# Mutating a minibinder against an immunoglobulin V-set domain

The target is an immunoglobulin V-set domain-containing protein from Percomorphaceae.

Target sequence: LYLSLPISIYLYLSIYSRAQRPVKGLQLQCDKGDITAHIGGEFILICNYNANQYRYNKKYWCQGDSGHTCDILVDSEHFNKNGRRFHMVDAGRTGLFVKVTNLQFADTGVYWIGIDKLFADIMTSVNVVITEAISSTNSDSVLTCFISCK

Starting binder: DDDDDDEDEDLDEDEMAEYMKKMKEEFGDPFASFEEWVEEQKKEGKGKITRRAFRRAILKFLRKI

Backbone model:
Amino acid sequence: LYLSLPISIYLYLSIYSRAQRPVKGLQLQCDKGDITAHIGGEFILICNYNANQYRYNKKYWCQGDSGHTCDILVDSEHFNKNGRRFHMVDAGRTGLFVKVTNLQFADTGVYWIGIDKLFADIMTSVNVVITEAISSTNSDSVLTCFISCK
Amino acid sequence: DDDDDDEDEDLDEDEMAEYMKKMKEEFGDPFASFEEWVEEQKKEGKGKITRRAFRRAILKFLRKI
């Protein structure tokens, strides 16, 4: 009954008698948690969130090892640190889209999609690795990478 | 859990208009091709567009810019 016990067990059983109330774990999910892309390339990340609850909250894409202190690069309310490189489209239940272009080795790192809230933000991380493209690639490298990233 | 059933439903016209306005303000002139594509989809859907089609339109637009 006390919260000092393993919380996951109690969320399943708890209520033990009320374990059928699931944790709201689907508040923000993205189609990729790991992205590998080439220098000079681009990627598009698609995320879904609980738009019934967070439709009007600010969403953002930021870079940093910790979501708490990450550097905001673009948001859903017109902030954009580099408008040529970063694009965000918040279309509610249709999806939250982030496009990053002109990729460089320095872009390798940990990123976060976040939803700004009064207390704790809802955040999910994305690992991005930028590589050098040595072998020839198809003209549809974005789709090829999406389907068959190595 | 019900989001997948939502994909083939027609978008609410007020909801779609809201996002179209936001995107037009954000992207300016490049947005015109997005508007044209959406209008073509509406003709095929008898004045309506599904969430799936709208997502596809957004992706097509993002690939062009």

All structures and binding outcomes here are computed predictions, not measurements.

## Step 1: Asp6 to Phe, Glu26 to Lys, Leu62 to Val, Ile65 to Val

Are these binder mutations predicted to improve on the template, meaning the best design so far?

Result: No, they are a large setback, and the starting design stays.

In the template, Asp6 forms a salt bridge with target Arg93, Leu62 rests against target Phe97, and Ile65 meets target His87. The variant has no reliable placement, so no single mutation can be blamed.

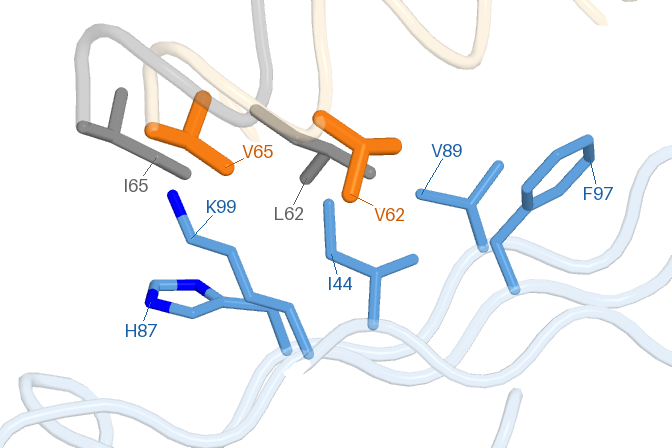
Leu62 to Val and Ile65 to Val near target His87 and Phe97, with old side chains gray, new ones orange and target residues blue. These views use one predicted model apiece and draw its polar contacts as dashes; some don't hold up in repeat predictions, and the text doesn't count them.

## Step 2: Glu15 to Tyr, Glu18 to Ile, Phe54 to Trp, Leu62 to Val

Would these mutations likely loosen the binder's hold?

Result: Yes, the predicted hold is far weaker.

Isoleucine cannot keep binder Glu18's salt bridge to target Arg55, and tryptophan adds bulk where binder Phe54 meets target Thr94. Either could help explain why the variant does not dock convincingly.

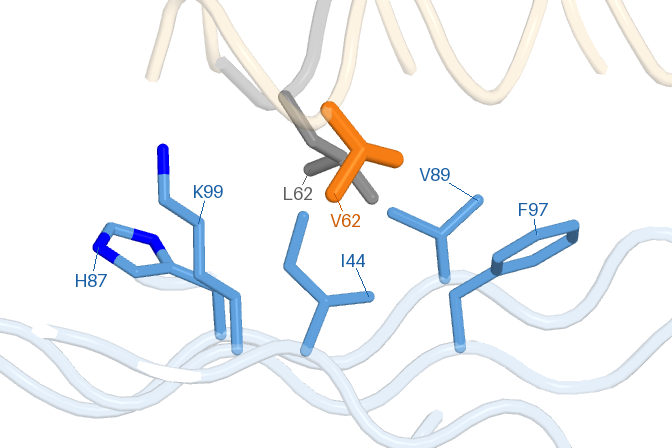
Leu62 to Val beside target Phe97 and Lys99.

## Step 3: Tyr19 to Lys, Ile58 to Leu, Leu59 to Asn

Can this trio be expected to help engage the target?

Result: No, it is predicted to be very harmful.

Binder Tyr19 lies against target Ala91, while Leu59 covers target Ile44, Ile46 and Phe97. Charged or polar replacements probably suit these nonpolar surfaces poorly, and no trustworthy complex emerges.

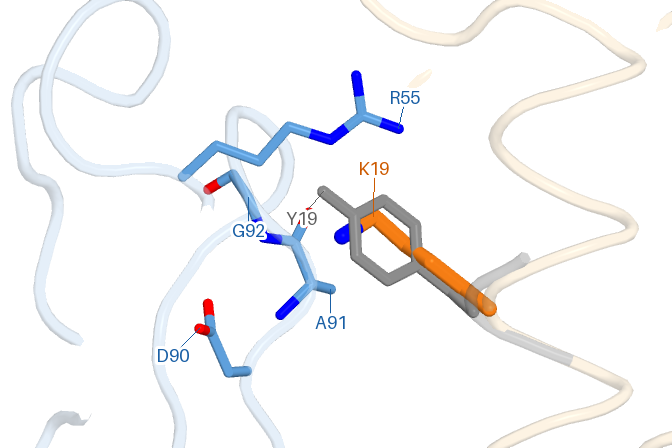
Tyr19 to Lys near target Ala91, with the variant overlaid on the template's pose.

## Step 4: Glu15 to Gly, Glu18 to Asp, Arg51 to Tyr

Is this variant predicted to beat the template?

Result: No, it falls far behind.

Binder Arg51 sits near a like charge, target Arg93, but also hydrogen-bonds to target Thr94. The variant's placement is uncertain; any relief from repulsion may be outweighed by glycine and aspartate destabilizing the first helix.

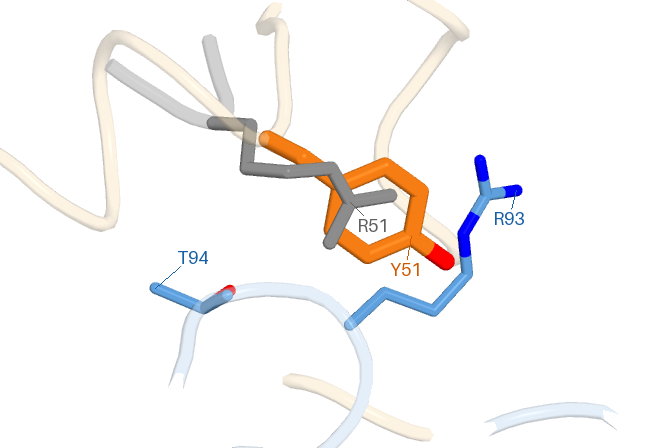
Arg51 to Tyr beside target Arg93 and Thr94.

## Step 5: Glu18 to Ala, Phe54 to Trp, Arg55 to Asn, Ile58 to Leu

Is this combination likely to compromise the grip?

Result: Yes, severely, according to the prediction.

Alanine removes the charge that binder Glu18 offers target Arg55. The binder's own Arg55 reaches target Phe97 and the backbone of target Thr94, perhaps too far for asparagine. No dependable pose remains to check this.

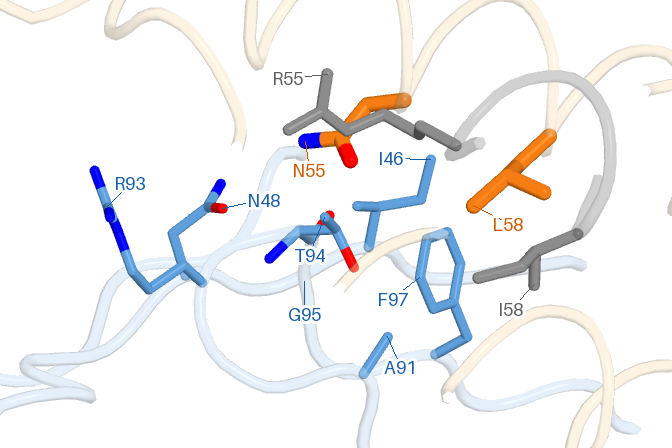
Binder Arg55 to Asn and Ile58 to Leu near target Thr94 and Phe97.

## Step 6: Glu26 to Gln

Can this mutation be regarded as beneficial for predicted binding?

Result: Yes, and the variant becomes the template.

Binder Glu26 has no steady partner, whereas Gln26 hydrogen-bonds to the backbone of target Met88. An amide can donate a hydrogen bond and a carboxylate cannot, which plausibly explains the gain. Binder Leu62 also picks up target Ile44.

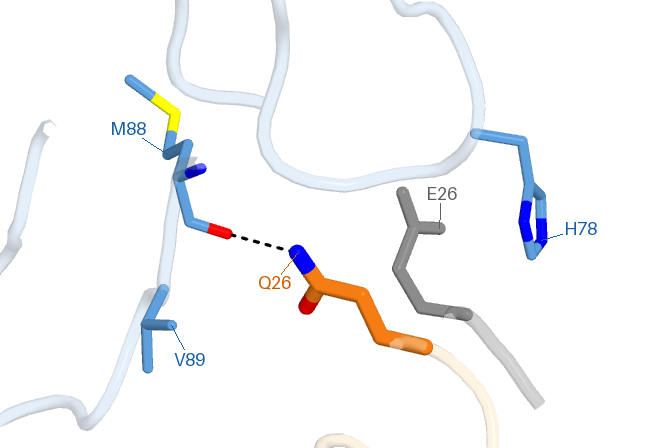
Glu26 to Gln beside target Met88 and Val89.

## Step 7: Asp5 to Phe, Phe54 to Ser, Arg55 to Thr

Does the prediction favor this variant over the new template?

Result: No, it is much worse.

Binder Phe54 and Arg55 together cover target Thr94 and Phe97. Serine and threonine are smaller and less comfortable in helices, which may be why no clear binding mode appears.

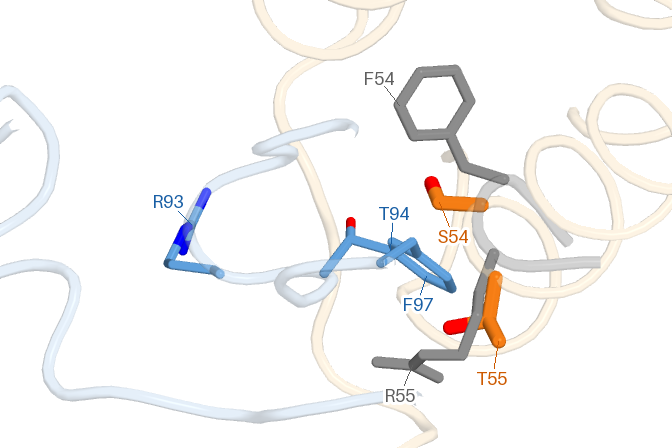
Binder Phe54 to Ser and Arg55 to Thr near target Thr94 and Phe97.

## Step 8: Glu7 to Lys, Glu15 to Gly, Glu18 to Asn, Leu59 to Ala

Would these four mutations likely weaken the hold?

Result: Yes, the modelled hold suffers greatly.

Asparagine cannot preserve binder Glu18's salt bridge, and alanine offers little to the hydrophobic patch under binder Leu59. Both are suspects, though the variant cannot be placed reliably.

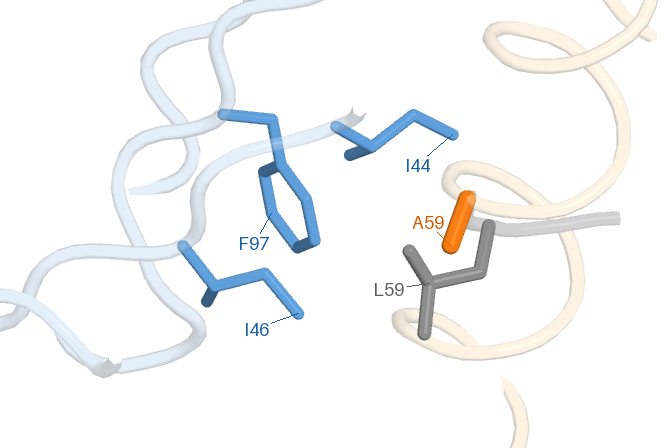
Leu59 to Ala near target Ile44, Ile46 and Phe97, with the variant overlaid on the template's pose.

## Step 9: Leu62 to Phe

Should this mutation be expected to aid engagement?

Result: No, it is predicted to be strongly detrimental.

Binder Leu62 nestles against target Ile44 and Phe97, and its backbone hydrogen-bonds to target Lys99. Phenylalanine alone leaves the docking unresolved, suggesting that this spot demands a particular shape as well as hydrophobicity.

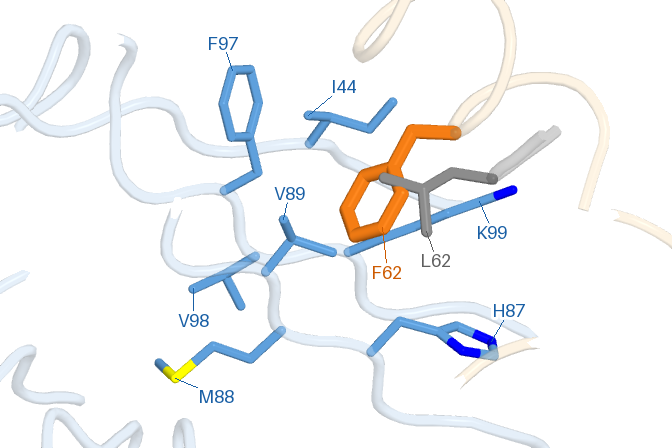
Leu62 to Phe among target Ile44, Phe97 and Lys99.

## Step 10: Asp6 to Ile, Lys22 to His, Arg63 to Tyr, Ile65 to Asp

Is this set a predicted improvement on the template?

Result: No, it is a long way backward.

Of these binder residues, only Ile65 has a substantial contact in the template, with target His87. Aspartate may spoil that packing, but without a credible pose the cause stays open.

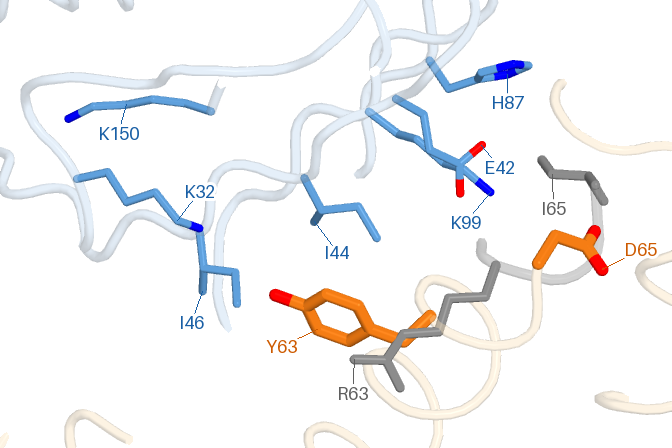
Arg63 to Tyr and Ile65 to Asp near target Glu42, His87 and Lys99.

## Step 11: Pro30 to Gln, Arg51 to Asn, Leu59 to Val, Ile65 to Val

Would these mutations likely compromise the binder's hold?

Result: Unlikely; the predicted hold tightens, and all four join the template.

Binder Asn51 keeps the hydrogen bond to target Thr94 without putting a positive charge near target Arg93. Binder Val59 still covers target Ile46 and Phe97, although both it and Leu62 leave target Ile44. Binder Val65 retains target His87, Gln30 has no lasting contact, and Glu15 gains a salt bridge to target Arg55. Better charge matching may be responsible, but no mutation is tested alone.

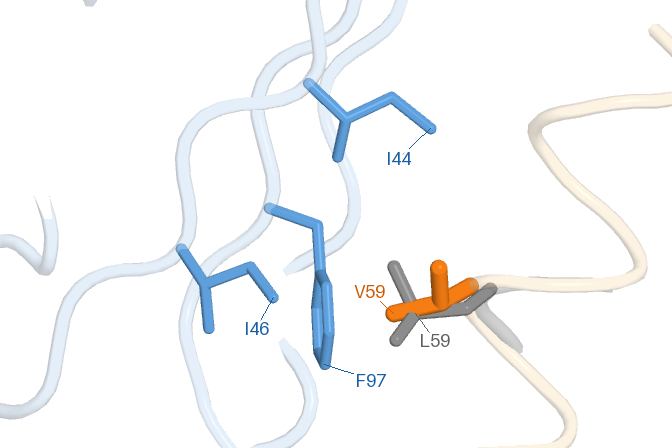
Leu59 to Val beside target Ile44, Ile46 and Phe97.

## Step 12: Asp1 to Trp, Asp3 to Ser, Leu11 to Val, Val65 to Ile

Can this group be counted as helpful for predicted binding?

Result: No, it makes little difference, and the template stays.

Unlike Asp1, binder Trp1 touches target Cys30, Asp31, Cys47 and Asn48, while Ile65 meets target His87 as valine does. Pinning down a flexible end may cost about as much as the new contacts earn.

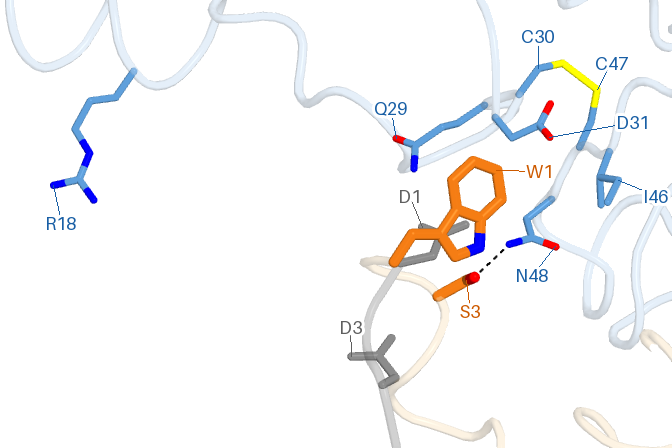
Asp1 to Trp and Asp3 to Ser near target Cys30, Asp31, Cys47 and Asn48.

## Step 13: Asp12 to Pro, Arg55 to Lys, Lys64 to Ser

Is this variant predicted to outperform the template?

Result: Yes, it is an improvement, and all three mutations carry forward.

Binder Pro12 leans on target Arg93, where Asp12 has no steady contact, and neighboring Leu11 settles against target Arg93 and Thr94. Proline may stiffen this loop, though its share of the gain is unknown. Binder Glu18 adds a hydrogen bond to target Tyr56. Binder Lys55 keeps target Phe97, but positions 51 and 55 both lose their hydrogen bonds to target Thr94. Binder Ser64 gives up only a glancing contact.

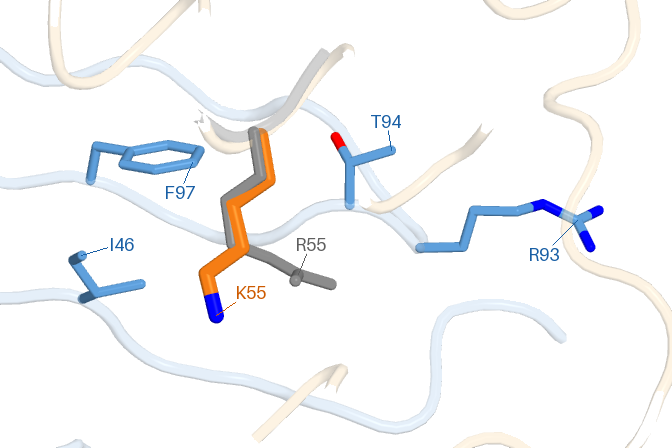
Binder Arg55 to Lys near target Thr94 and Phe97.

## Step 14: Pro12 to Ala, Glu15 to Ala, Glu18 to Met, Gln26 to Met

Are these mutations likely to loosen the grip?

Result: Yes, predicted binding drops sharply.

The binder loses both glutamates' salt bridges to target Arg55, along with the packing of Leu11 and Pro12. Binder Met26 touches target Met88 but lacks glutamine's hydrogen bond. New salt bridges from binder Asp6 and Glu9 to target Arg93 apparently cannot compensate.

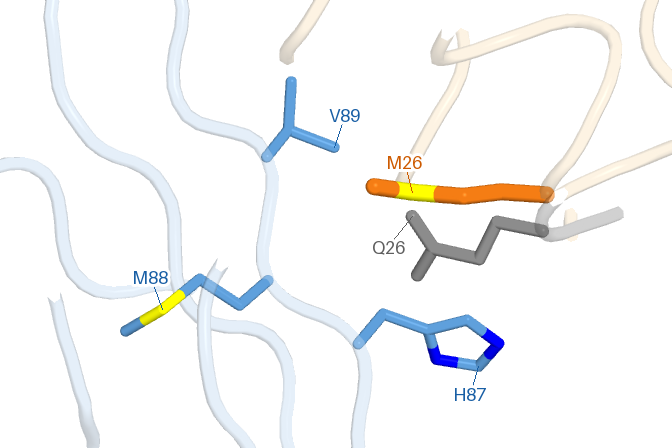
Gln26 to Met beside target Met88.

## Step 15: Asp3 to Leu

Can this mutation be expected to benefit engagement?

Result: No, the prediction is roughly unchanged, so the template stands.

Binder Leu3 reaches target Asn48, whereas Asp3 has no regular partner. As in step 12, extra contact from this loose end seems to add little.

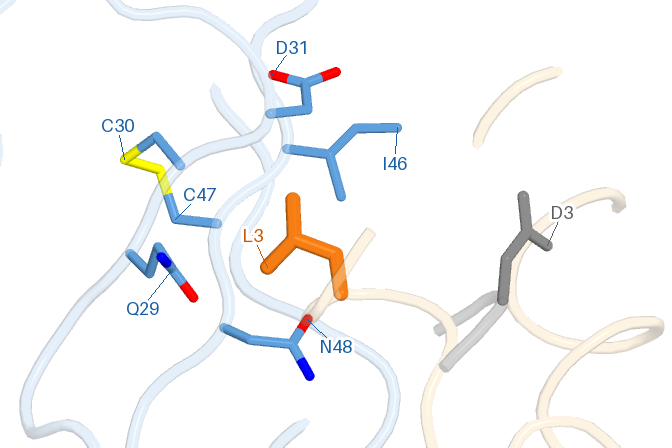
Asp3 to Leu near target Asn48, with the template overlaid on the variant's pose.

## Step 16: Glu15 to Arg, Phe27 to Leu, Leu62 to Met, Arg63 to Asn

Is this combination predicted to improve on the template?

Result: No, it is far worse.

Binder Arg15 replaces salt bridges to target Arg55 and Arg93 with a like charge near the latter. The pose shifts: binder residue 27 trades target His87 and Val89 for Phe79, and Leu11 and Pro12 lose their packing. Binder Met62 touches more of the target than leucine does, without rescuing the design.

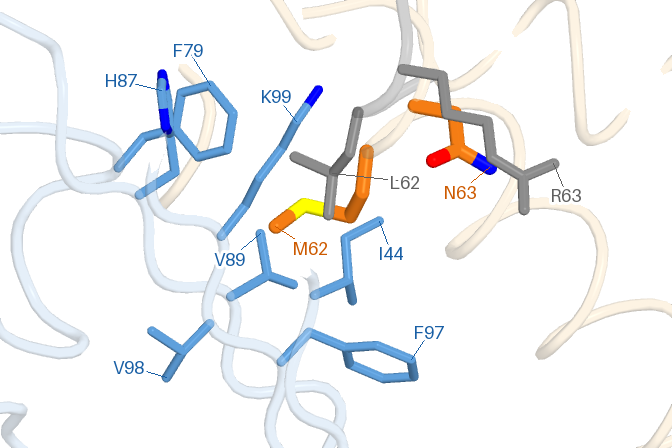
Leu62 to Met and Arg63 to Asn near target Phe79, Val89, Phe97 and Lys99.

## The final design

The best design comes from step 13 and is predicted to bind far better than the start. It carries Asp12 to Pro, Glu26 to Gln, Pro30 to Gln, Arg51 to Asn, Arg55 to Lys, Leu59 to Val, Lys64 to Ser and Ile65 to Val.

Final sequence: DDDDDDEDEDLPEDEMAEYMKKMKEQFGDQFASFEEWVEEQKKEGKGKITNRAFKRAIVKFLRSV

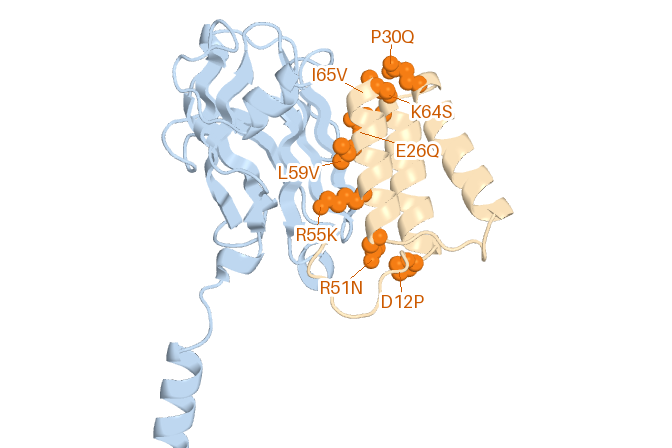
The final complex, with the target pale blue, the binder pale orange and side chains that differ from the start as orange spheres.

## What this target wants

The predictions favor nonpolar cover for the target's strands. Binder Ile58, Val59, Leu62 and the long side chain of Lys55 gather around target Phe97, while binder Tyr19, Met23, Phe27 and Phe54 cover target Ala91, Val89, His87 and Thr94.

Around that core, they favor glutamates at binder positions 15 and 18 facing target Arg55, and glutamine at 26 for the backbone of target Met88. Near target Arg93, the preferred design has neutral Asn51 and a loop carrying Leu11 and Pro12.

They disfavor phenylalanine at binder position 62. Less certainly, because these mutations come in groups, they disfavor replacing Glu15 or Glu18, putting asparagine or alanine at 59, and using short polar residues at 54 or 55. Extra hydrophobic contacts at the binder's N-terminus bring no clear predicted benefit.